Editing a minibinder against a bacterial ChsH2 OB-fold protein

The target is a bacterial ChsH2 C-terminal OB-fold domain-containing protein: MDNQKLIEMLPPVTDANRAFWEGTLAGELRLQYGDSGRPRYPESPVDPVTLGEDFTWRAASGRATLWSWIVMHQKYFPAFADEIPYLVAFVQLEEGPYLMTTLVDPPEHLECGMPLEVVFERVGEDRAIPKFKVVPA

The starting design is a 66-residue minibinder: GFNIFEQMYIAFYIADEILERDGSFYSEDVEGSESFVERREEIFELLDYYSEEYREEAEKIVEELR

In silico complex, binder last:
């Protein structure tokens, strides 16, 4: 896979999301915390409970559970052209928020609730993608 | 075009469209987990913030399969 093409398909880095992407390079999955104390993902200008605009970034544990998934058998998107069939996973972070991503080296049998931990796959010099692996027994 | 994470969201909408049209996921196009079927409404409530754009794209893709 061409890293330059993958870089071009990543979301742009903005003032609003820079800390998140810096986190992935540092091996941290960062979440925003507003006045409610509830973490949120993706970034948002306001706390969903209080509507306040103040926030901090904090590193999540990196632990999650497998909440739902699908397996795609057709080439619908260029990012996945060499990956058919490919798995798209909806995971719930230990802290509460949900994340859409994929699994690294998934076992043949998957089950809802399996424990996961984050892994960061480097893309070029300045980005990494959060993905998850099933926690080994 | 859509970035890689948006493509993953759209993939869930593609699966939803196939389930709606066929009543199941046993096709060469998509395999859905049992949890996807069981949690369908909850999944799409969580995804709703950008749902119109992604659902429209998924509908277009699924129509081209037919």
């Amino acid at each position: 896979m061409d890293n330059q093409k993958l870089i071009e398909m990543l979301p742009p880095v903005t003032d609003a999301n820079r800390a998140f992407w810096e986190g992935t390079l540092a091996g941290e999955l960062r979440l925003q915390y507003g006045d409610s104390g509830r973490p949120r993902y993706p970034e948002s200008p306001v706390d969903p409970v209080t509507l306040g605009e103040d926030f901090t970034w904090r590193a999540a544990s990196g632990r999650a559970t497998l909440w739902s998934w699908i397996v795609m058998h057709q080439k619908y998107f260029p990012a996945f052209a060499d990956e058919i069939p490919y798995l798209v996973a909806f995971v719930q972070l230990e802290e509460g928020p949900y994340l859409m991503t994929t699994l690294v080296d998934p076992p043949e049998h998957l089950e809802c609730g399996m424990p996961l931990e984050v892994v960061f796959e480097r893309v070029g010099e300045d980005r990494a993608i959060p993905k998850f692996k099933v926690v080994p027994a | 075009g859509f970035n890689i994470f948006e493509q993953m969201y759209i993939a869930f909408y593609i699966a939803d469209e196939i389930l709606e049209r066929d009543g199941s996921f046993y096709s060469e196009d998509v395999e859905g987990s049992e949890s996807f079927v069981e949690r369908r409404e909850e999944i799409f409530e969580l995804l709703d913030y950008y749902s119109e754009e992604y659902r429209e794209e998924a509908e277009k893709i699924v129509e081209e399969l037919r």

The binder's first helix lies across a nonpolar stretch of the target that includes Ile70, Met72, Phe77, Val88 and Met100. A short binder strand and its flanking loops follow the target's backbone from Trp69 to Gln74. The second helix covers target Trp67 and Phe90, and the third reaches target Tyr76. All structures and changes in binding described here are computed predictions, not measurements.

Each trial edits the working design, meaning the best design so far. Residues belong to the binder unless marked as the target's.

What does p.Met8Val do in the first helix? Predicted affinity decreases. Methionine reaches target Phe80, Val88, Met100 and Thr101, whereas valine keeps only Met100 of that group. The short, branched side chain probably cannot extend far enough to fill this space, and Met8 stays.

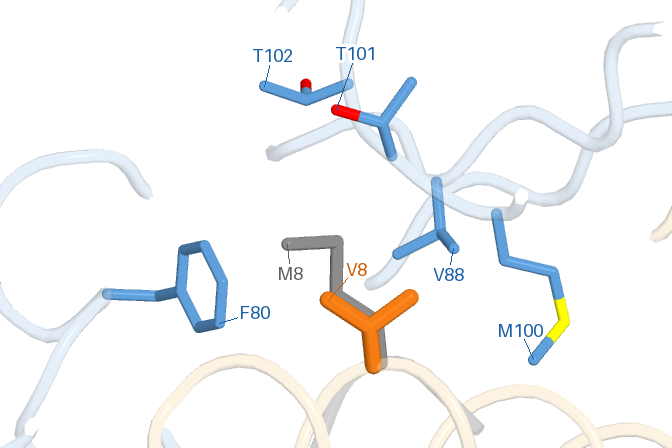
The p.Met8Val edit, with the old side chain in gray, the new one in orange, and target Phe80, Val88, Met100 and Thr101 in blue. These views use one predicted model apiece and draw its polar contacts as dashes; the text follows the consensus of the predictions, so the two can differ.

How does p.Met8Phe fare alongside p.Arg39Val in the second helix? The pair is about level by the score and is not kept. Phenylalanine retains methionine's partners and adds target Thr102, while Val39 gives up arginine's packing and hydrogen bond with target Trp67. Either both edits matter little or their effects cancel.

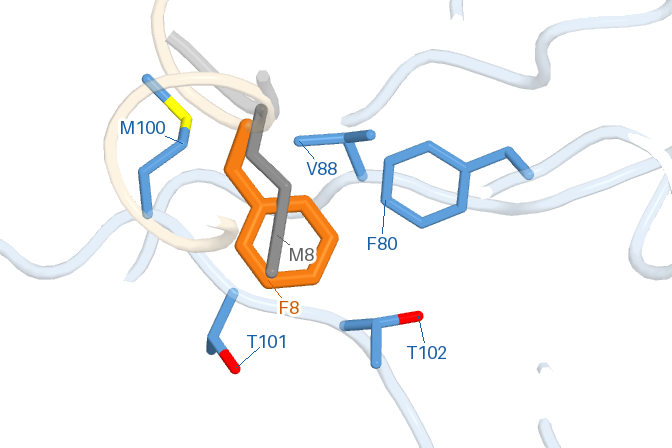
The p.Met8Phe edit among target Phe80, Val88, Met100, Thr101 and Thr102.

What happens when the first helix takes p.Gln7Val and p.Phe12Tyr together? Predicted affinity increases, and both edits enter the working design. Val7 keeps target Phe77 and adds target Phe80, which Met8 lets go. Tyr12 preserves most of the old ring's packing and gains hydrogen bonds to target Ser68 and the backbone of target Ser68 and Trp69. A nonpolar group beside aromatic rings and a hydroxyl beside polar atoms both make chemical sense, but the credit cannot be assigned to either alone.

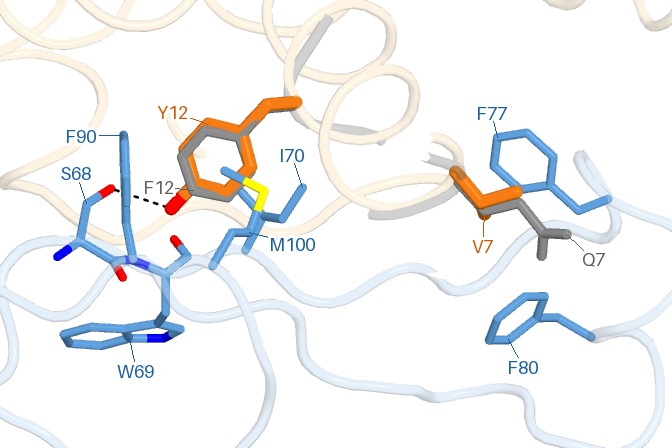
The p.Gln7Val and p.Phe12Tyr edits with target Ser68, Trp69, Ile70, Phe77 and Phe80.

Does p.Leu65Phe, near the end of the third helix, make a difference? It is superior by the score and is carried forward. Leucine meets only target Tyr76, while phenylalanine spans target Gln74, Lys75 and Tyr76. The likely benefit is that a broad, flat ring covers more of this target loop.

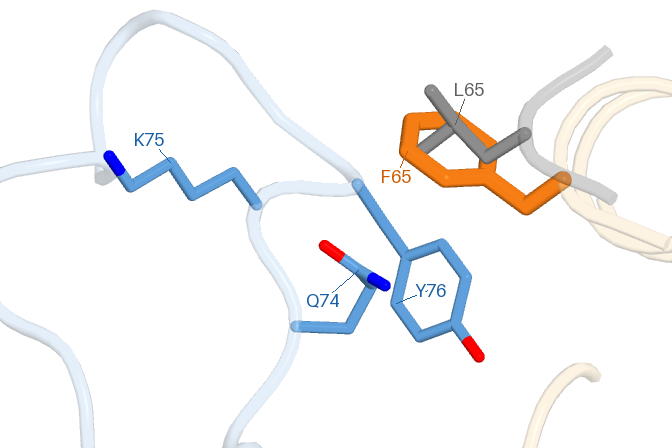
The p.Leu65Phe edit beside target Gln74, Lys75 and Tyr76.

What follows from p.Phe36Val in the second helix, combined with p.Phe65Val? Predicted affinity decreases, so both rings stay. Phe36 rests against target Ile70, which Val36 only grazes, and Val65 loses target Lys75. Each edit removes nonpolar surface from the interface, and either could account for the decline.

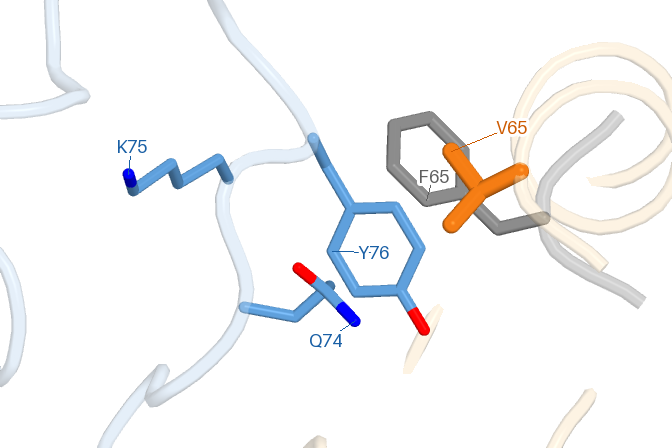
The p.Phe65Val edit next to target Gln74, Lys75 and Tyr76.

How does the first helix respond to p.Phe5Leu with p.Tyr12Thr? Predicted affinity is essentially unchanged, and neither edit is adopted. Leu5 loses the old ring's steady contact with target Pro11 and Trp21. Thr12 keeps only target Phe90, without tyrosine's hydrogen bonds. Meanwhile Ser33, Ser35 and the Phe36 backbone gain hydrogen bonds to target Ser68. These may compensate, though the contacts do not fully explain why so much lost packing is tolerated.

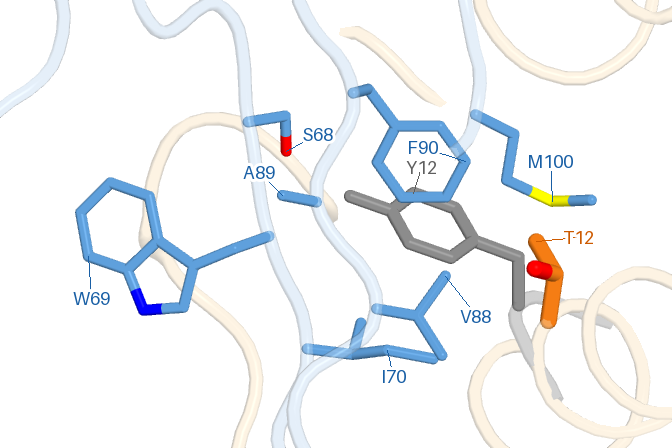
The p.Tyr12Thr edit with target Ser68, Trp69, Ile70, Val88, Phe90 and Met100.

What comes of p.Leu46Ala in the second helix? Predicted affinity increases, and Ala46 joins the working design. Leucine touches target Trp67, Phe90 and Tyr98, while alanine retains only the last. Elsewhere, Glu31 gains packing against target His73 and Arg39 loses its hydrogen bond to target Trp67. The contacts offer no clear explanation, although a smaller residue with a strong preference for helices might let this segment settle more comfortably.

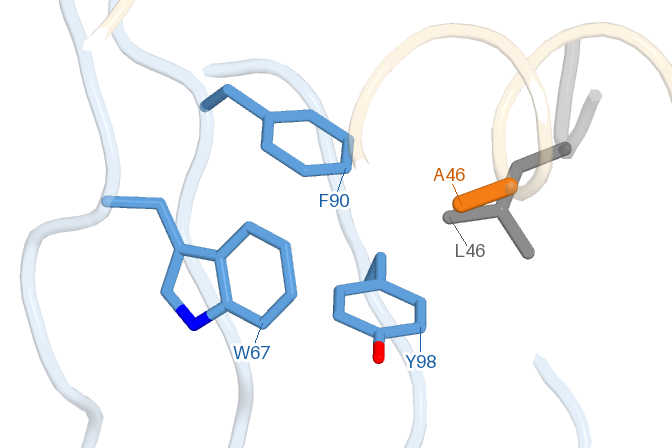
The p.Leu46Ala edit near target Trp67, Phe90 and Tyr98.

What if p.Phe36Arg puts a charge near the start of that helix? The result is inferior by the score. Arginine only brushes target Ile70, where the ring sits steadily, and Tyr12 loses its hydrogen bonds to the target backbone. This suggests that Phe36, which stays, both covers a nonpolar spot and supports the geometry around it.

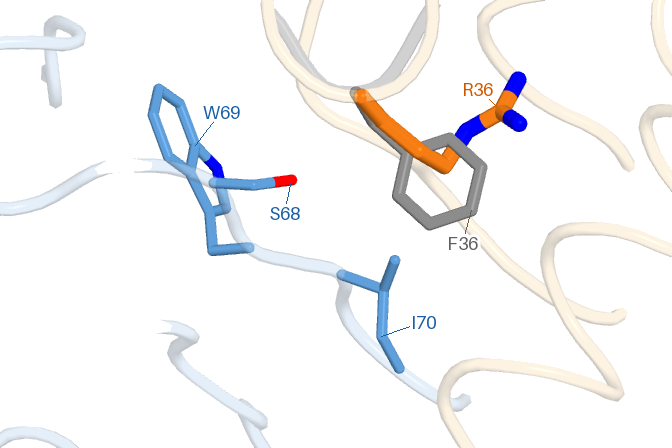
The p.Phe36Arg edit with target Ser68, Trp69 and Ile70.

Where does p.Glu28Pro, in the loop before the strand, lead when paired with p.Phe65Arg? Predicted affinity decreases, and the pair is dropped. Position 28 has only marginal contact with target His73 in either form. Arg65 keeps target Gln74 and Tyr76 but loses target Lys75, whose positive charge may make it a poor neighbor. Proline could also constrain the loop unfavorably.

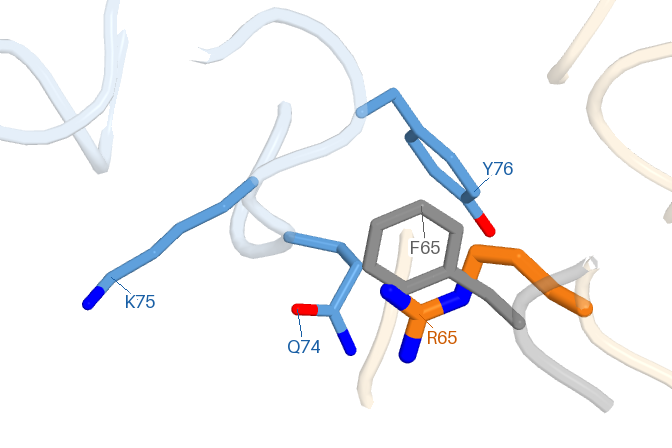
The p.Phe65Arg edit alongside target Gln74, Lys75 and Tyr76.

Does p.Tyr9Leu in the first helix shift anything? Predicted affinity holds about steady, and Tyr9 remains. Both side chains lie against target Met100, so the ring and hydroxyl appear unnecessary for this contact.

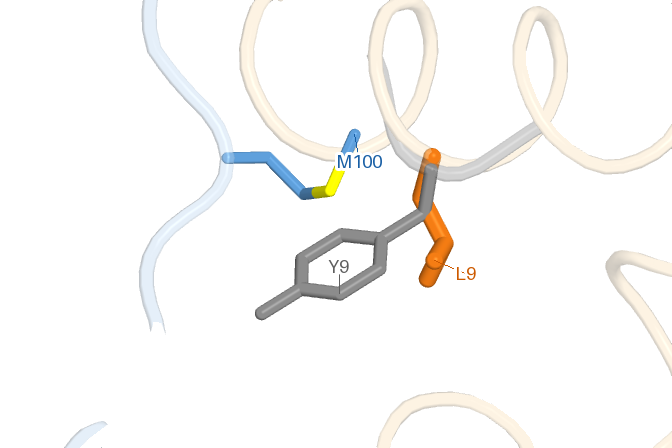
The p.Tyr9Leu edit beside target Met100.

What is the effect of p.Asp29Tyr, just before the strand? It is inferior by the score and is set aside. Tyrosine preserves the backbone hydrogen bond with target His73 but loses all of aspartate's hydrogen bonding and packing with target Gln74. A compact polar residue seems to fit this loop better than a bulky ring.

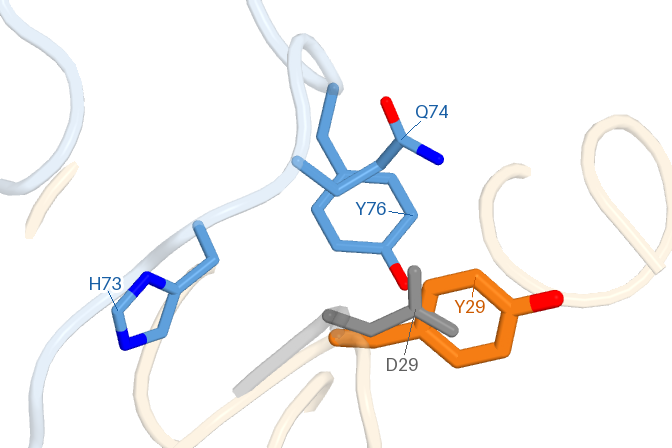
The p.Asp29Tyr edit with target His73, Gln74 and Tyr76.

And p.Asp29Leu with p.Ser33Ala, on opposite sides of the strand? Predicted affinity decreases sharply, and neither is kept. Both positions retain their backbone pairing and packing. What disappears is side-chain hydrogen bonding, from Asp29 to target Gln74 and from Ser33 to the backbone of target Trp69. The nonpolar replacements probably leave those target groups short of partners, though the share of each edit is unknown.

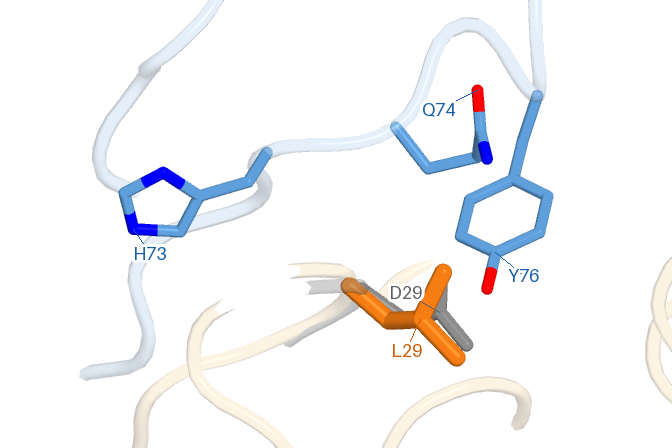
The p.Asp29Leu edit near target His73, Gln74 and Tyr76.

How do p.Tyr12His and the second-helix edit p.Ile43Gln perform together? By the score, they are inferior to the working design. Histidine loses tyrosine's hydrogen bonds and its packing with target Ser68, Trp69 and Phe90. Gln43 keeps isoleucine's contacts with target Trp67 and Phe90 and adds a hydrogen bond to target Ser68. The cost may come from the smaller ring, from placing an amide in nonpolar surroundings, or from both.

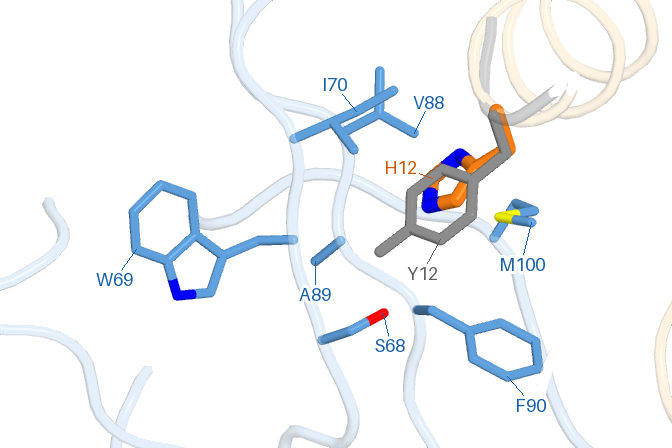
The p.Tyr12His edit among target Ser68, Trp69, Ile70, Val88, Phe90 and Met100.

What about p.Arg39Phe in the second helix with p.Ile61Met in the third? There is little change in predicted affinity, so the working design stands. Phe39 stays against target Trp67 and adds target Cys112, while Met61 meets target Tyr76 and Phe77 just as isoleucine does. Contacts elsewhere both come and go, consistent with a roughly even exchange.

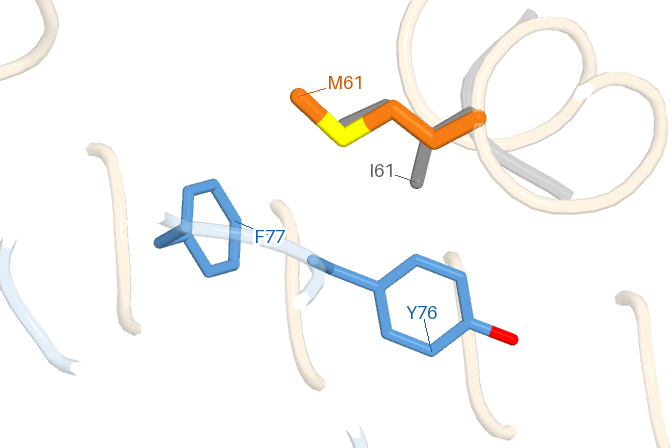
The p.Ile61Met edit beside target Tyr76 and Phe77.

What does adding a methyl group through p.Ser33Thr do to the loop after the strand? Predicted affinity decreases steeply, and serine stays. Threonine's hydroxyl still bonds to the backbone of target Trp69, but the backbone-to-backbone hydrogen bond with that residue is gone. Nearby Ser35 also loses its bond to target Trp67 and its contact with target Cys112. The extra branch plausibly pushes a closely fitted loop out of position.

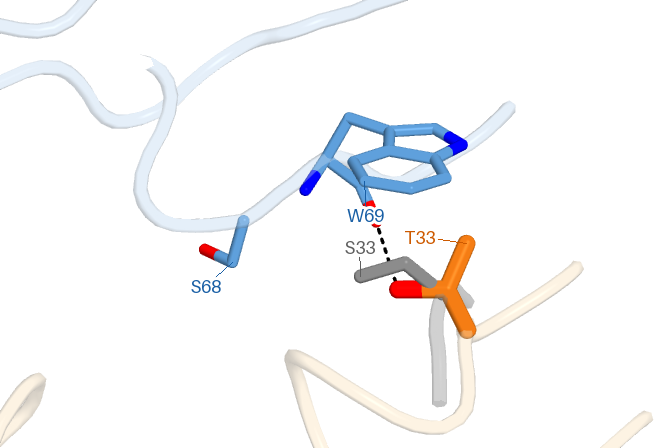
The p.Ser33Thr edit with target Ser68 and Trp69.

Within the strand itself, how does p.Val30Met turn out? It is inferior by the score and is not retained. Either residue touches target Met72, but with methionine present, Ala11 loses that same partner and Ile43 loses target Trp67. The direct contact does not explain the result. Valine's compact shape and preference for strands may be what counts.

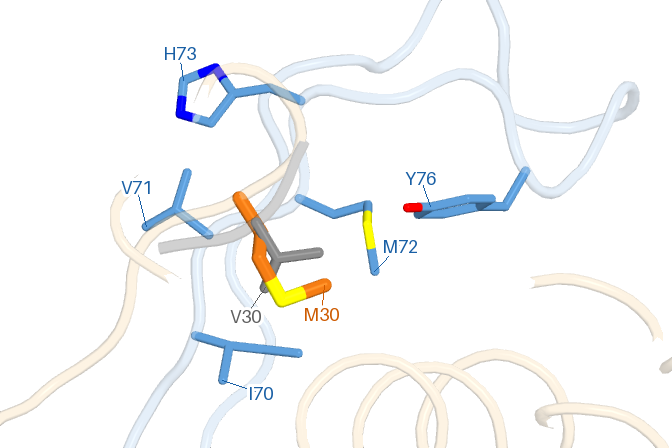
The p.Val30Met edit along target Ile70, Val71, Met72 and His73.

What happens with p.Phe36Pro and p.Leu47Phe, both in the second helix? The pair is far inferior by the score and is discarded. Phe47 keeps target Phe90 and adds target Met100, but Pro36 loses target Ile70 and finds no lasting partner. Ser35 again parts from target Trp67 and Cys112. Proline lacks a backbone amide hydrogen and may distort the start of the helix, although a cost from Phe47 cannot be excluded.

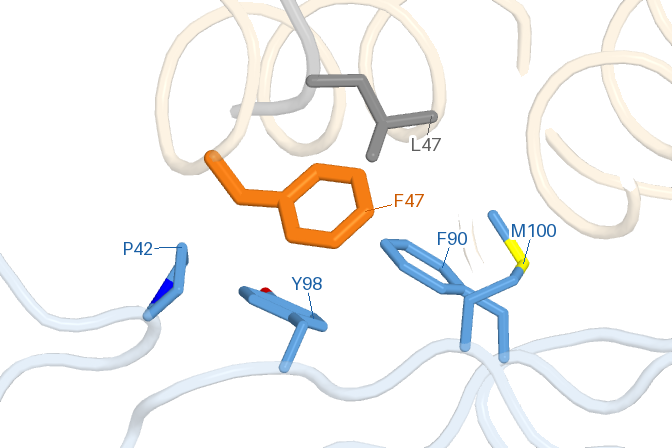
The p.Leu47Phe edit, with the old binder overlaid on the new pose, near target Pro42, Phe90, Tyr98 and Met100.

How does the design take p.Tyr12Ala together with p.Ser33Ala? Predicted affinity decreases, and both edits are left behind. Ala12 touches only target Phe90 and makes none of tyrosine's hydrogen bonds. Ala33 keeps its backbone pairing with target Trp69 but loses the hydroxyl's bond. Ser35 gains a hydrogen bond to target Ser68, perhaps softening the loss. The decline is milder than when p.Ser33Ala accompanies p.Asp29Leu, which hints that the edit at position 29 contributes there.

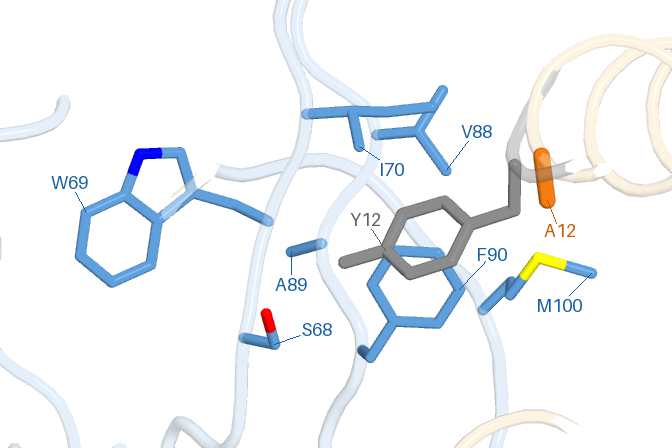
The p.Tyr12Ala edit with target Ser68, Trp69, Ile70, Val88, Phe90 and Met100.

Does p.Phe2Leu, in the binder's N-terminal loop, matter? It roughly ties by the score and is not adopted. Phenylalanine only skims target Met9, while leucine settles against target Phe77, a new contact that brings no evident benefit.

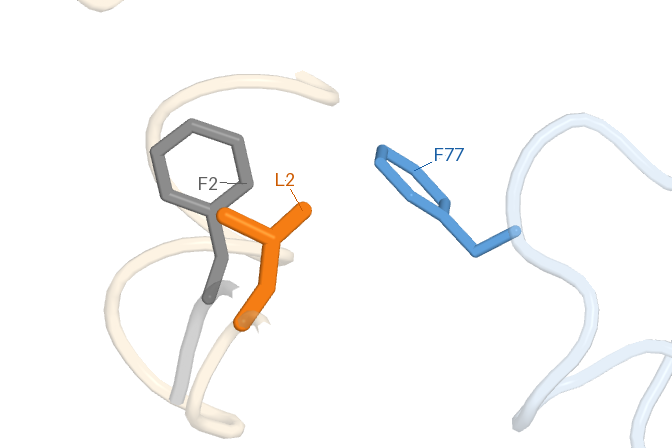
The p.Phe2Leu edit next to target Phe77.

The best design overall carries p.Gln7Val, p.Phe12Tyr, p.Leu46Ala and p.Leu65Phe. It is far superior to the starting design by the score, and its interface is predicted with confidence.

Its sequence is: GFNIFEVMYIAYYIADEILERDGSFYSEDVEGSESFVERREEIFEALDYYSEEYREEAEKIVEEFR

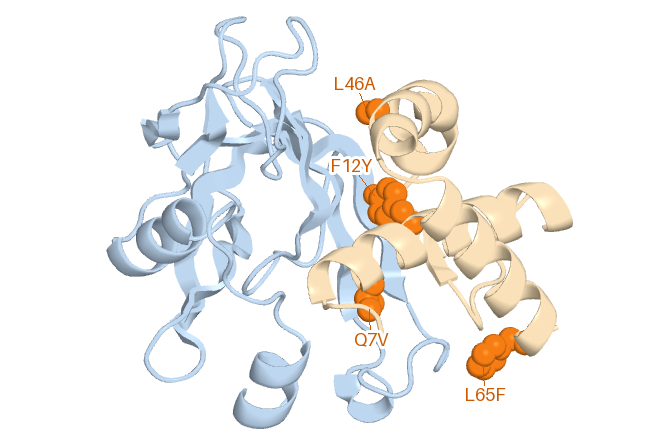
The whole final complex, with the target in pale blue, the binder in pale orange, and side chains that differ from the start as orange spheres.

The predictions favor a binder that combines nonpolar coverage with closely fitted hydrogen bonds. On the first helix, that means a long or large nonpolar residue at position 8, reaching target Val88 and Met100. It also means Val7 near target Phe77 and Phe80, together with Tyr12 beside target Ser68 and Trp69, although one design with Thr12 holds level. Phenylalanine is favored at position 36 against target Ile70 and at position 65 across target Gln74 to Tyr76, while position 46 does better with alanine than leucine. Positions 2 and 9 accept leucine, and positions 39 and 61 look tolerant in paired edits.

Along the target's exposed backbone, the predictions favor compact residues: Asp29 bonding to target Gln74, Val30 against target Met72, and especially Ser33 bonding to target Trp69. They argue against adding bulk to this segment or stripping its polar side chains, against shortening Met8, and against trading the rings at positions 36 and 65 for small or positively charged residues.